# Side-chain swaps in an antibody Fv against FN1394

The target is the UPF0122 protein FN1394 from Fusobacterium nucleatum subsp. nucleatum.

Target sequence: MILDEFVEIANLLEIYSSLLSEKQKEYLEDHFENDLSLSEIAKNNNVSRQAIYDNIKRGVALLYDYEDKLKFYQMKKNIRKELVDLKEDFTKENLEKIIENLL

Starting Fv, with heavy chain (HC) and light chain (LC) each numbered sequentially: VH: EVQLVQSGAEVKKPGSSVKVSCKASGGAFFFYAISWVRQAPGQGLEWMGGIVPKYGKANYAQKFQGRVTITADESTSTAYMELSSLRSEDTAVYYCARGSYFTGGIWIWGQGTLVTVSS VL: NFMLTQPHSVSESPGKTVTISCTRSSGDIGDDYVYWYQQRPGSAPTTVIYRNNIRPSGVPDRFSGSIDSSSNSASLTISGLKTEDEADYYCQSAGDGEDALVFGGGTKLTVL

Computed backbone of the complex, before any changes:
């Protein structure tokens, strides 16, 4: 199993950001999308680096909780895989199998 | 596939230093926390410190502050732990470990490096 | 920082269920994820539970983790106990500050 936490969190953020508080969304986007360091975010917001770390940590925990309950990222990955496999063996039968699984 | 491969066992005299390397393969070395954990014979696991290569700054357990230096070289995907002023109670297996910076745990452990401190 | 307290040893027969506790001394157990590590004699630890209750690929489903807020503790449960489960087990949470890790003292599991 290869774990790429940064990429995984960025993908979850893209799916679930509207469920976060405005402040948490801002801090997570600053770090994961805009590549700001925790120190830069802290300076820009006039708070300690530790406060930014704690807020991002809580935001990440919320993203994982949402995914555990809703599974939108996993569903997106599964559908993508099925469509990629369909490209490699494109038949009406295989397309109908994918449609049937989705119901 | 992510693997952590550590340098070989060392025998050191009291008062000297040891530097253990930890080479990572696979995954995004730059973004992961690399932690150093030791285990004295018959004892439990003890966190020494860690580094996130992206940030370049290390954090240390208070017990080791001033004696341990943790660094990372992104160009070779290698982390280093140097422990100075060695004593006999520093005899232990030293592990590097790859973990989650924001969820606070370890996913992958290195094989360990035995450091023996004896006169 | 806080401490994580584990029993020194537990034992149980093959096929039975064992639970190893991990009690947090201060702050809430739910504030930080709990990880569990298995260490067989002479070997490096391996991760058997991450983020409280999730098994890495390759870890049997008879291993499970849980959190109990009322006793401020985490638990590792191993059902259908096998002789290869005989090992030392450590719980771990993030400590105070950035990047710090706090380990429990370890529990020796004996399968009789």
């Amino acid at each position: 199993m290869i774990l790429d936490e940064f990429v995984e969190i960025a993908n979850l953020l893209e799916i679930y950001s509207s469920l976060l508080s405005e402040k948490q969304k801002e801090y997570l986007e600053d770090h994961f999308e805009n590549d700001l360091s925790l120190s830069e975010i802290a300076k820009n917001n006039n708070v300690s680096r530790q406060a930014i770390y704690d807020n991002i940590k809580r935001g990440v925990a919320l993203l994982y909780d949402y995914e555990d309950k809703l599974k939108f990222y996993q569903m997106k990955k599964n559908i993508r895989k099925e469509l990629v496999d369909l490209k490699e063996d494109f038949t009406k039968e295989n397309l109908e199998k994918i449609i049937e699984n989705l119901l | 596939e992510v693997q952590l491969v550590q340098s070989g066992a060392e025998v050191k005299k009291p008062g000297s230093s040891v530097k253990v390397s930890c080479k990572a393969s696979g995954g995004a070395f730059f973004f992961y926390a690399i932690s150093w954990v030791r285990q004295a014979p018959g004892q439990g696991l003890e966190w020494m410190g860690g580094i996130v290569p992206k940030y370049g700054k290390a954090n240390y357990a208070q017990k080791f502050q001033g004696r341990v230096t943790i660094t990372a070289d992104e160009s070779t995907s290698t982390a280093y732990m140097e422990l100075s002023s060695l004593r006999s109670e520093d005899t232990a297996v030293y592990y590097c470990a790859r973990g989650s910076y924001f969820t606070g745990g370890i996913w992958i452990w290195g094989q360990g490096t035995l450091v023996t401190v004896s006169s | 920082n806080f401490m994580l307290t584990q029993p020194h040893s537990v034992s149980e027969s093959p096929g039975k269920t064992v639970t190893i506790s991990c009690t947090r001394s201060s702050g809430d157990i739910g504030d930080d994820y709990v990880y569990w590590y298995q260490q067989r004699p002479g070997s490096a630890p391996t991760t058997v539970i991450y983020r409280n209750n999730i098994r890495p690929s390759g870890v049997p489903d008879r291993f499970s983790g849980s959190i109990d807020s009322s006793s401020n503790s985490a638990s590792l449960t191993i059902s259908g106990l096998k002789t290869e489960d005989e090992a030392d087990y450590y719980c771990q949470s993030a400590g105070d500050g950035e990047d710090a890790l706090v380990f429990g003292g370890g529990t020796k599991l004996t399968v009789l």

All structures and changes in binding are computed predictions, not laboratory measurements.

## 1. HC W107G / LC Y33E

Against the starting design, HC W107G / LC Y33E is predicted to be severely damaging. HC W107 in CDR-H3 originally rests on target L3, while LC Y33 in CDR-L1 skims target A61 and Y64. With both rings gone, the Fv cannot be placed reliably on the target. Lost packing, a looser loop or the new charge could each be responsible.

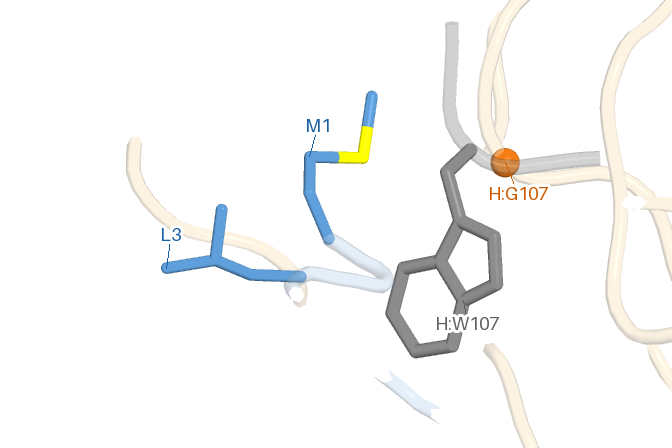
HC W107G near target M1 and L3, with the old side chain gray, the new one orange and target residues blue. These views use one predicted model apiece and draw its polar contacts as dashes; the description keeps to bonds found in a majority of the models.

## 2. LC R51Q/G97V

The mutant LC R51Q/G97V is predicted to be deleterious. In CDR-L2, LC R51 lies against target Y64, which the shorter glutamine hardly reaches. In CDR-L3, LC G97 grazes target Q50 and Y53, whereas valine finds no lasting partner. Poorer coverage of target Y64 is a plausible cost, though the two swaps are not separated.

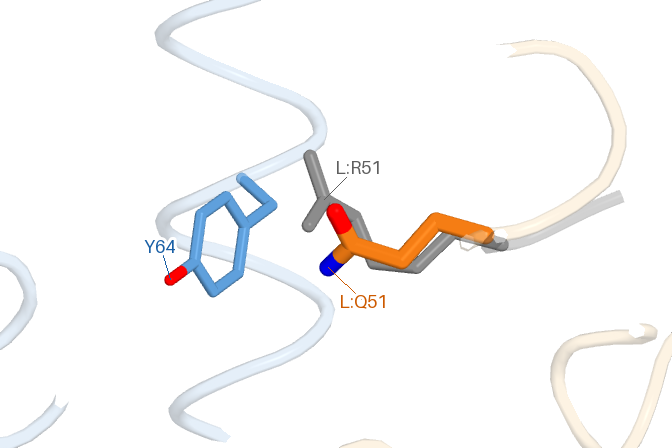
LC R51Q beside target Y64.

## 3. HC Y101P

Made in the starting design, the CDR-H3 swap HC Y101P is predicted to be damaging. The tyrosine packs against target L38 and Y53, hydrogen-bonds to R49, and makes backbone hydrogen bonds with E5 and Y53. Proline retains only the backbone bond to Y53. New contacts elsewhere, with target L3 and A61, apparently fail to compensate.

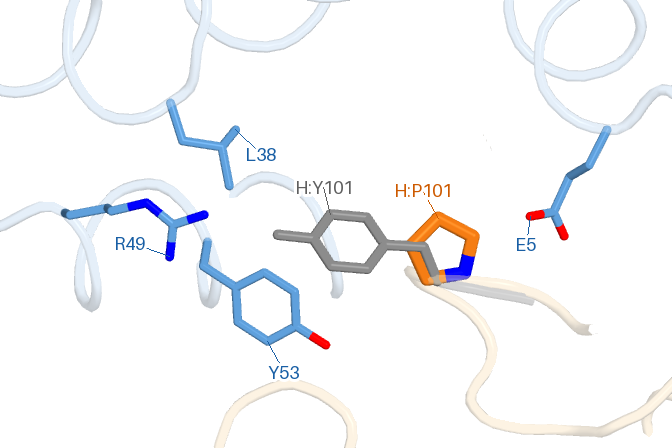
HC Y101P among target E5, L38, R49 and Y53.

## 4. HC F30R/Y55D

HC F30R/Y55D is predicted to be beneficial and becomes the best design so far. In CDR-H1, HC F30 has no stable partner, but arginine forms a salt bridge with target D35. In CDR-H2, HC Y55 gives up its packing and hydrogen bond with target H31, and the aspartate instead bonds to target S37 and pairs with R49. Neighboring HC K54 also engages target D35 and S37 more fully.

Each new charge meets an opposite one, which probably explains the gain, although neither swap can be credited alone.

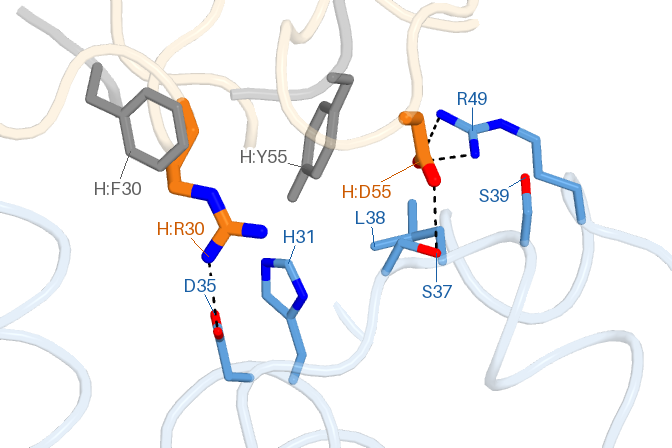
HC F30R/Y55D with target H31, D35, S37 and R49.

## 5. HC K54R / LC R51L

On this new background, HC K54R / LC R51L is predicted to be deleterious. The CDR-H2 arginine keeps the lysine's salt bridge to target D35 and adds one to E40, but stops packing against D35 and L36. LC L51 still covers target Y64, while LC D32 loses its salt bridge to target K57. An added ion pair does not ensure a gain when other contacts are given up.

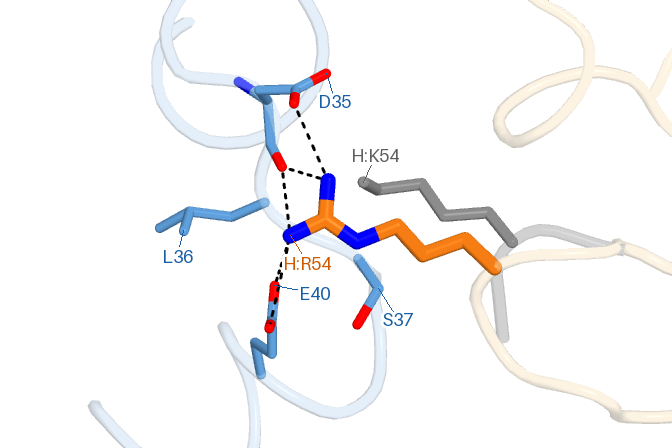
HC K54R alongside target D35, L36, S37 and E40.

## 6. LC Y35N

LC Y35N is predicted to be neutral and is not carried forward. Neither residue at this CDR-L1 position makes sustained contact with the target. Indirect changes may offset one another: HC Y32 gains contacts with target E5 and F6, while HC K54 loses its salt bridge to target D35.

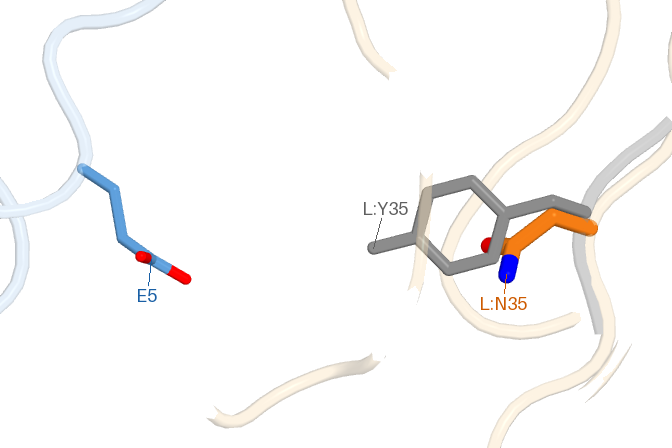
LC Y35N, shown with target E5.

## 7. HC K57E

The charge reversal HC K57E is predicted to be tolerated, leaving the best design so far unchanged. This CDR-H2 lysine lies against target R49 despite their shared positive charge. Glutamate removes that apparent conflict, but only brushes target S39 and R49 and forms no salt bridge. Relief from repulsion may be balanced by lost packing.

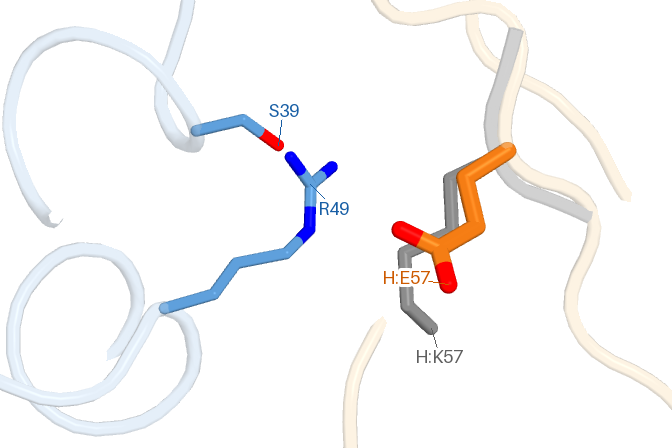
HC K57E near target S39 and R49.

## 8. HC K57T / LC E98F

A neutral effect is predicted for HC K57T / LC E98F, and neither swap is kept. The threonine hydrogen-bonds to target R49. In CDR-L3, LC E98 has a salt bridge to target R49 and leans on Y53, whereas phenylalanine spreads over L38, R49 and Y53. HC Y101 also loses its hydrogen bond to target R49. The exchange looks roughly even.

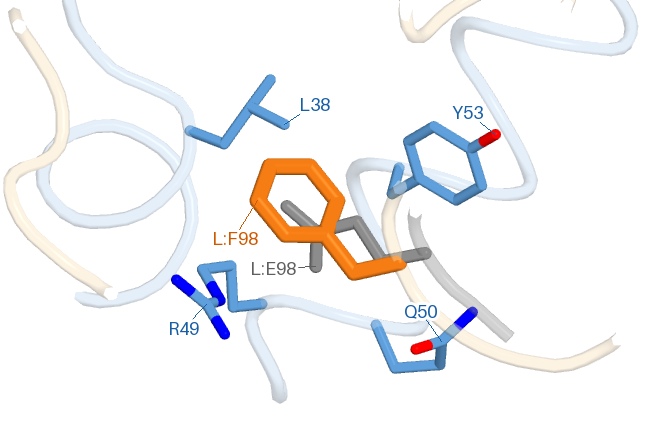
LC E98F among target L38, R49, Q50 and Y53.

## 9. HC F31H/W107M

The mutant HC F31H/W107M is predicted to be advantageous, and both swaps join HC F30R/Y55D in the best design so far. In CDR-H1, HC F31 touches target F6 and D35, and histidine keeps only F6. HC W107, which in this background rests on target E5, gives way to a methionine that just reaches target M1. These thinner contacts do not explain the gain.

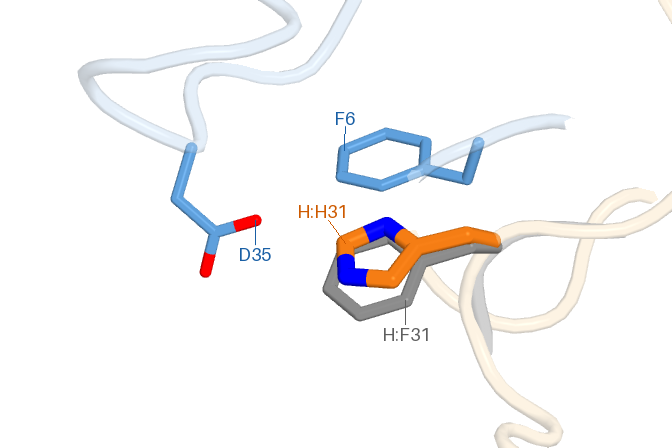
HC F31H beside target F6 and D35.

## 10. HC Y101P / LC D99A

Together, HC Y101P / LC D99A are predicted to be neutral, so they are not adopted. Proline again sheds the tyrosine's side-chain contacts with target L38, R49 and Y53 while keeping the backbone bond to Y53. LC position 99 in CDR-L3 only grazes target Y53 as either residue. The milder result than in mutant 3 could reflect the altered background or the accompanying alanine.

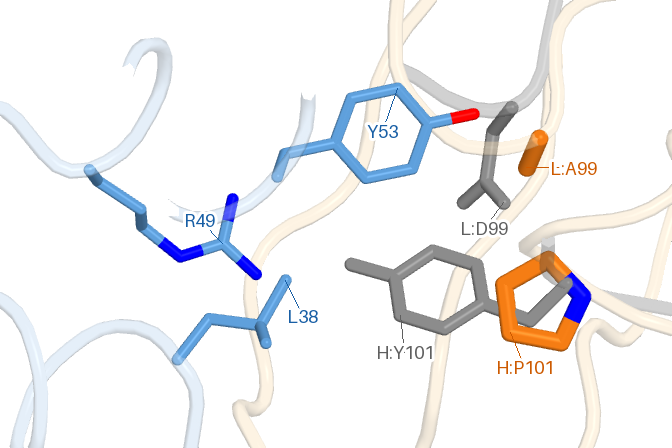
HC Y101P / LC D99A with target L38, R49 and Y53.

## 11. HC S100N / LC E98Q

HC S100N / LC E98Q is predicted to be tolerated, without displacing the best design so far. In CDR-H3, the serine's hydrogen bond to target E5 becomes simple packing. LC Q98 loses both the salt bridge to target R49 and the contact with Y53. New backbone hydrogen bonds involving target H31, L38 and Q50 may compensate, and neither original polar link appears indispensable.

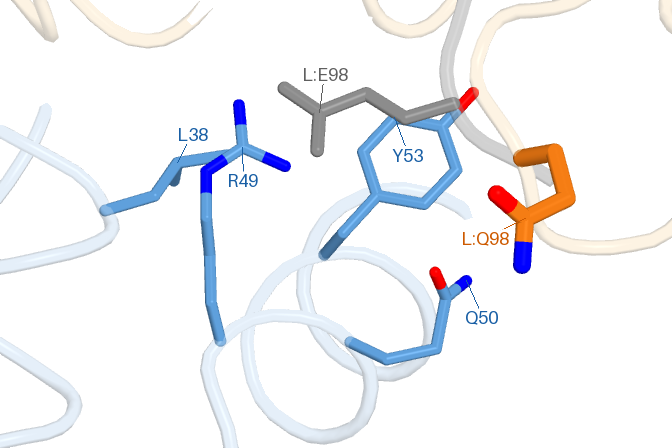
LC E98Q near target L38, R49, Q50 and Y53.

## 12. HC K54S/K57I

Replacing both CDR-H2 lysines, HC K54S/K57I is predicted to be neutral and is set aside. Serine gives up the hold of HC K54 on the target loop from D35 to S37, while isoleucine packs against target R49 without a like charge. HC R30 picks up a hydrogen bond to the backbone of target D35, perhaps standing in for the lysine.

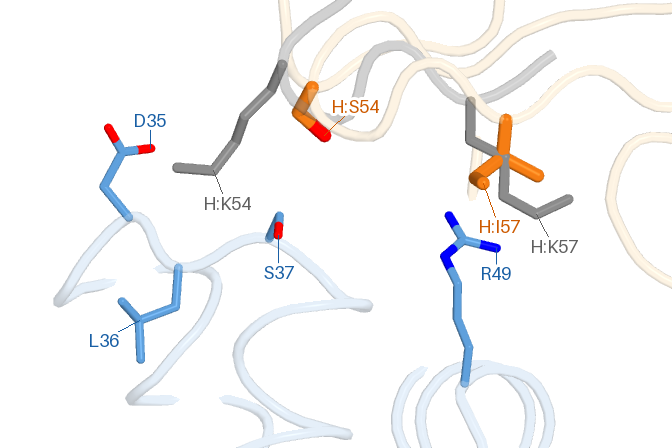
HC K54S/K57I with target D35, L36, S37 and R49.

## 13. HC R30Y/F102H

For HC R30Y/F102H, the predicted effect is strongly deleterious. HC F102 in CDR-H3 normally sits among target H31, F32, L38, Y53, I56, K57 and V60, a largely hydrophobic pocket formed mostly by helices. HC R30 supplies a salt bridge to target D35.

The mutant has no trustworthy binding geometry. A polar imidazole probably suits the pocket poorly, although the lost salt bridge may contribute too.

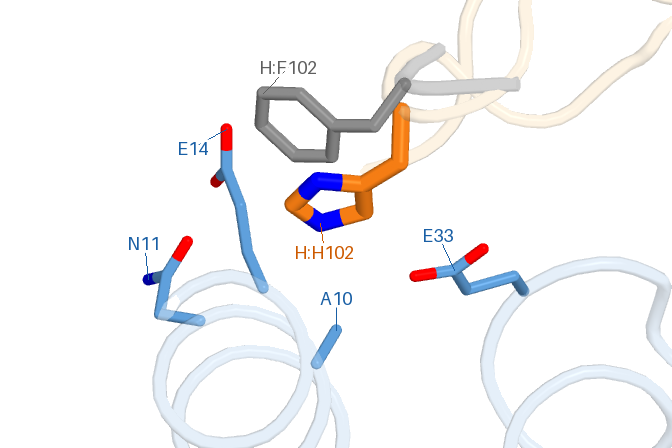
HC F102H, with the old binder laid onto the new pose and target A10, N11, E14 and E33 drawn.

## 14. HC K54A

The single swap HC K54A is predicted to be tolerated and is not retained. Alanine loses the salt bridge, hydrogen bond and packing at target D35, keeping only a faint touch on S37. As in mutant 12, HC R30 bonds to the target D35 backbone, and here HC H31 also packs against that residue. The lysine seems dispensable when neighbors can take over.

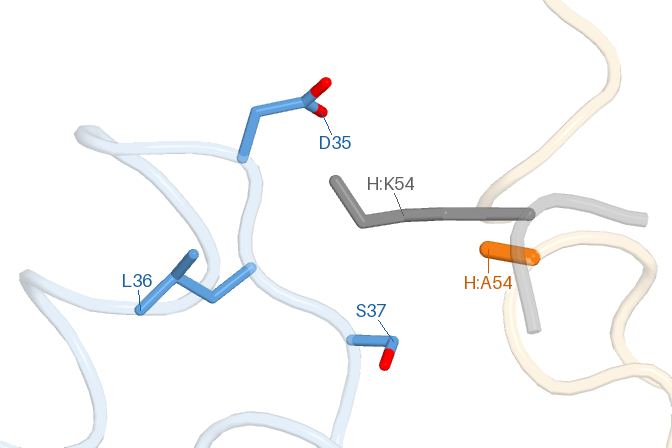
HC K54A beside target D35, L36 and S37.

## 15. HC Y101P

Added alone to mutant 9, HC Y101P is predicted to be beneficial and gives the new best design so far. The tyrosine's contacts with target L38, R49 and Y53 disappear, but proline now nestles against E5, F6 and I9 on the target's N-terminal helix.

This packing is absent in mutants 3 and 10. The compact, nonpolar ring therefore seems to help only when the surrounding sequence lets it reach that helix.

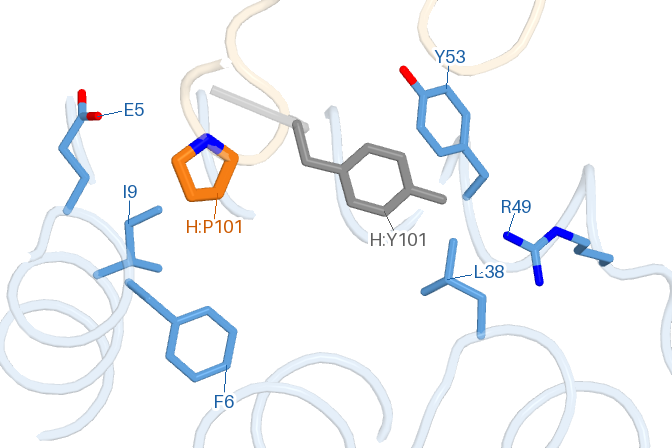
HC Y101P with target E5, F6, I9, L38, R49 and Y53.

## 16. HC S100R/P101N

HC S100R/P101N is predicted to be highly damaging. It removes the serine that bonds to target E5 and the proline that meets E5, F6 and I9, and no dependable complex emerges. Because asparagine is tolerated at HC position 100 in mutant 11, the lost hydrogen bond is an unlikely sole cause. Arginine's bulk or a less constrained loop may unseat the adjacent HC F102.

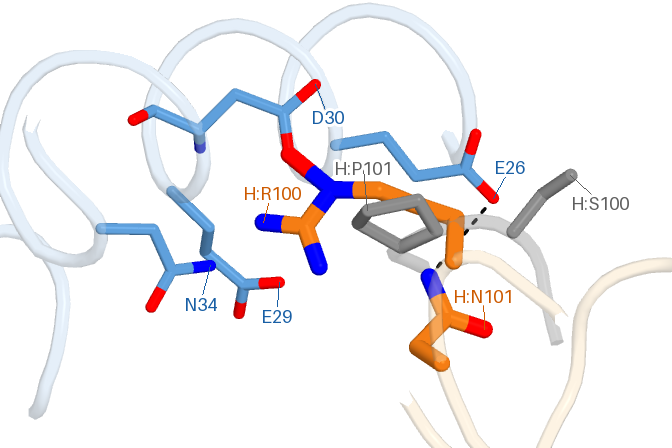
HC S100R/P101N, with the old binder laid onto the new pose and target E26, E29, D30 and N34 drawn.

## 17. HC P101L / LC E98F

The pair HC P101L / LC E98F is predicted to be deleterious. Leucine abandons target E5, F6 and I9 for Y53, and HC Y32 loses its contacts with target F6. LC F98 again trades a salt bridge for packing against target L38, R49 and Y53. Since that trade is tolerated in mutant 8, retreat from the N-terminal helix is the likelier cause.

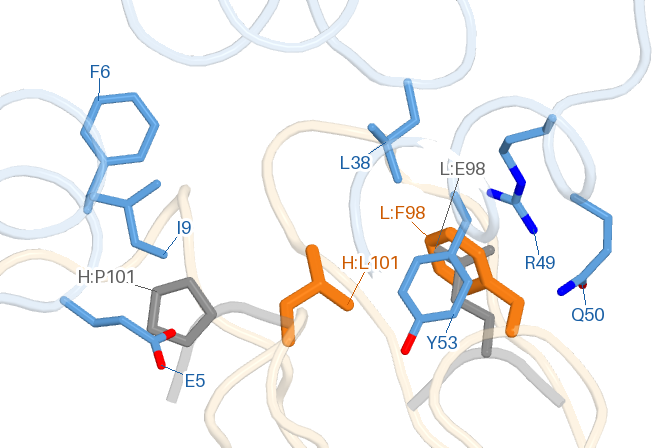
HC P101L / LC E98F with target E5, F6, I9, L38, R49 and Y53.

## What the target wants from a binder

The best design overall is mutant 15, which carries HC F30R/F31H/Y55D/Y101P/W107M and an unchanged LC. Together these swaps are predicted to be strongly advantageous over the start, and the interface is modelled with confidence.

Final sequence: VH: EVQLVQSGAEVKKPGSSVKVSCKASGGAFRHYAISWVRQAPGQGLEWMGGIVPKDGKANYAQKFQGRVTITADESTSTAYMELSSLRSEDTAVYYCARGSPFTGGIMIWGQGTLVTVSS VL: NFMLTQPHSVSESPGKTVTISCTRSSGDIGDDYVYWYQQRPGSAPTTVIYRNNIRPSGVPDRFSGSIDSSSNSASLTISGLKTEDEADYYCQSAGDGEDALVFGGGTKLTVL

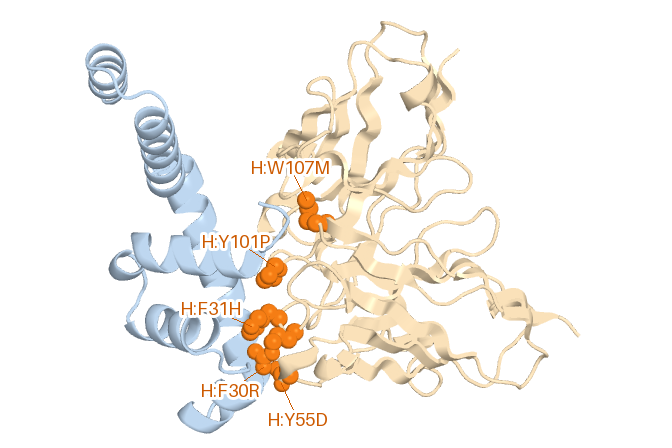
The whole final complex, with the target pale blue, the binder pale orange and side chains that differ from the start as orange spheres.

The predictions favor a nonpolar center supplied by CDR-H3. HC F102 fills the pocket around target F32, Y53, I56 and V60. Proline is preferred at HC position 101 provided it reaches target E5, F6 and I9, a helix also held by HC H31, Y32 and S100.

Around this center, they favor complementary charges, with HC R30 facing target D35 and HC D55 facing target R49, a benefit seen only as a pair. LC D32 pairs with target K57, and LC R51 joins HC T103 in covering target Y64. HC K54, HC K57 and LC E98 are more forgiving than their contacts suggest.

The changes to avoid, all inferred from paired swaps, are a polar replacement for HC F102, arginine and asparagine together at HC positions 100 and 101, leucine in place of HC P101, and loss of LC R51. HC position 107 accepts methionine, but glycine there combined with glutamate at LC position 33 is strongly disfavored.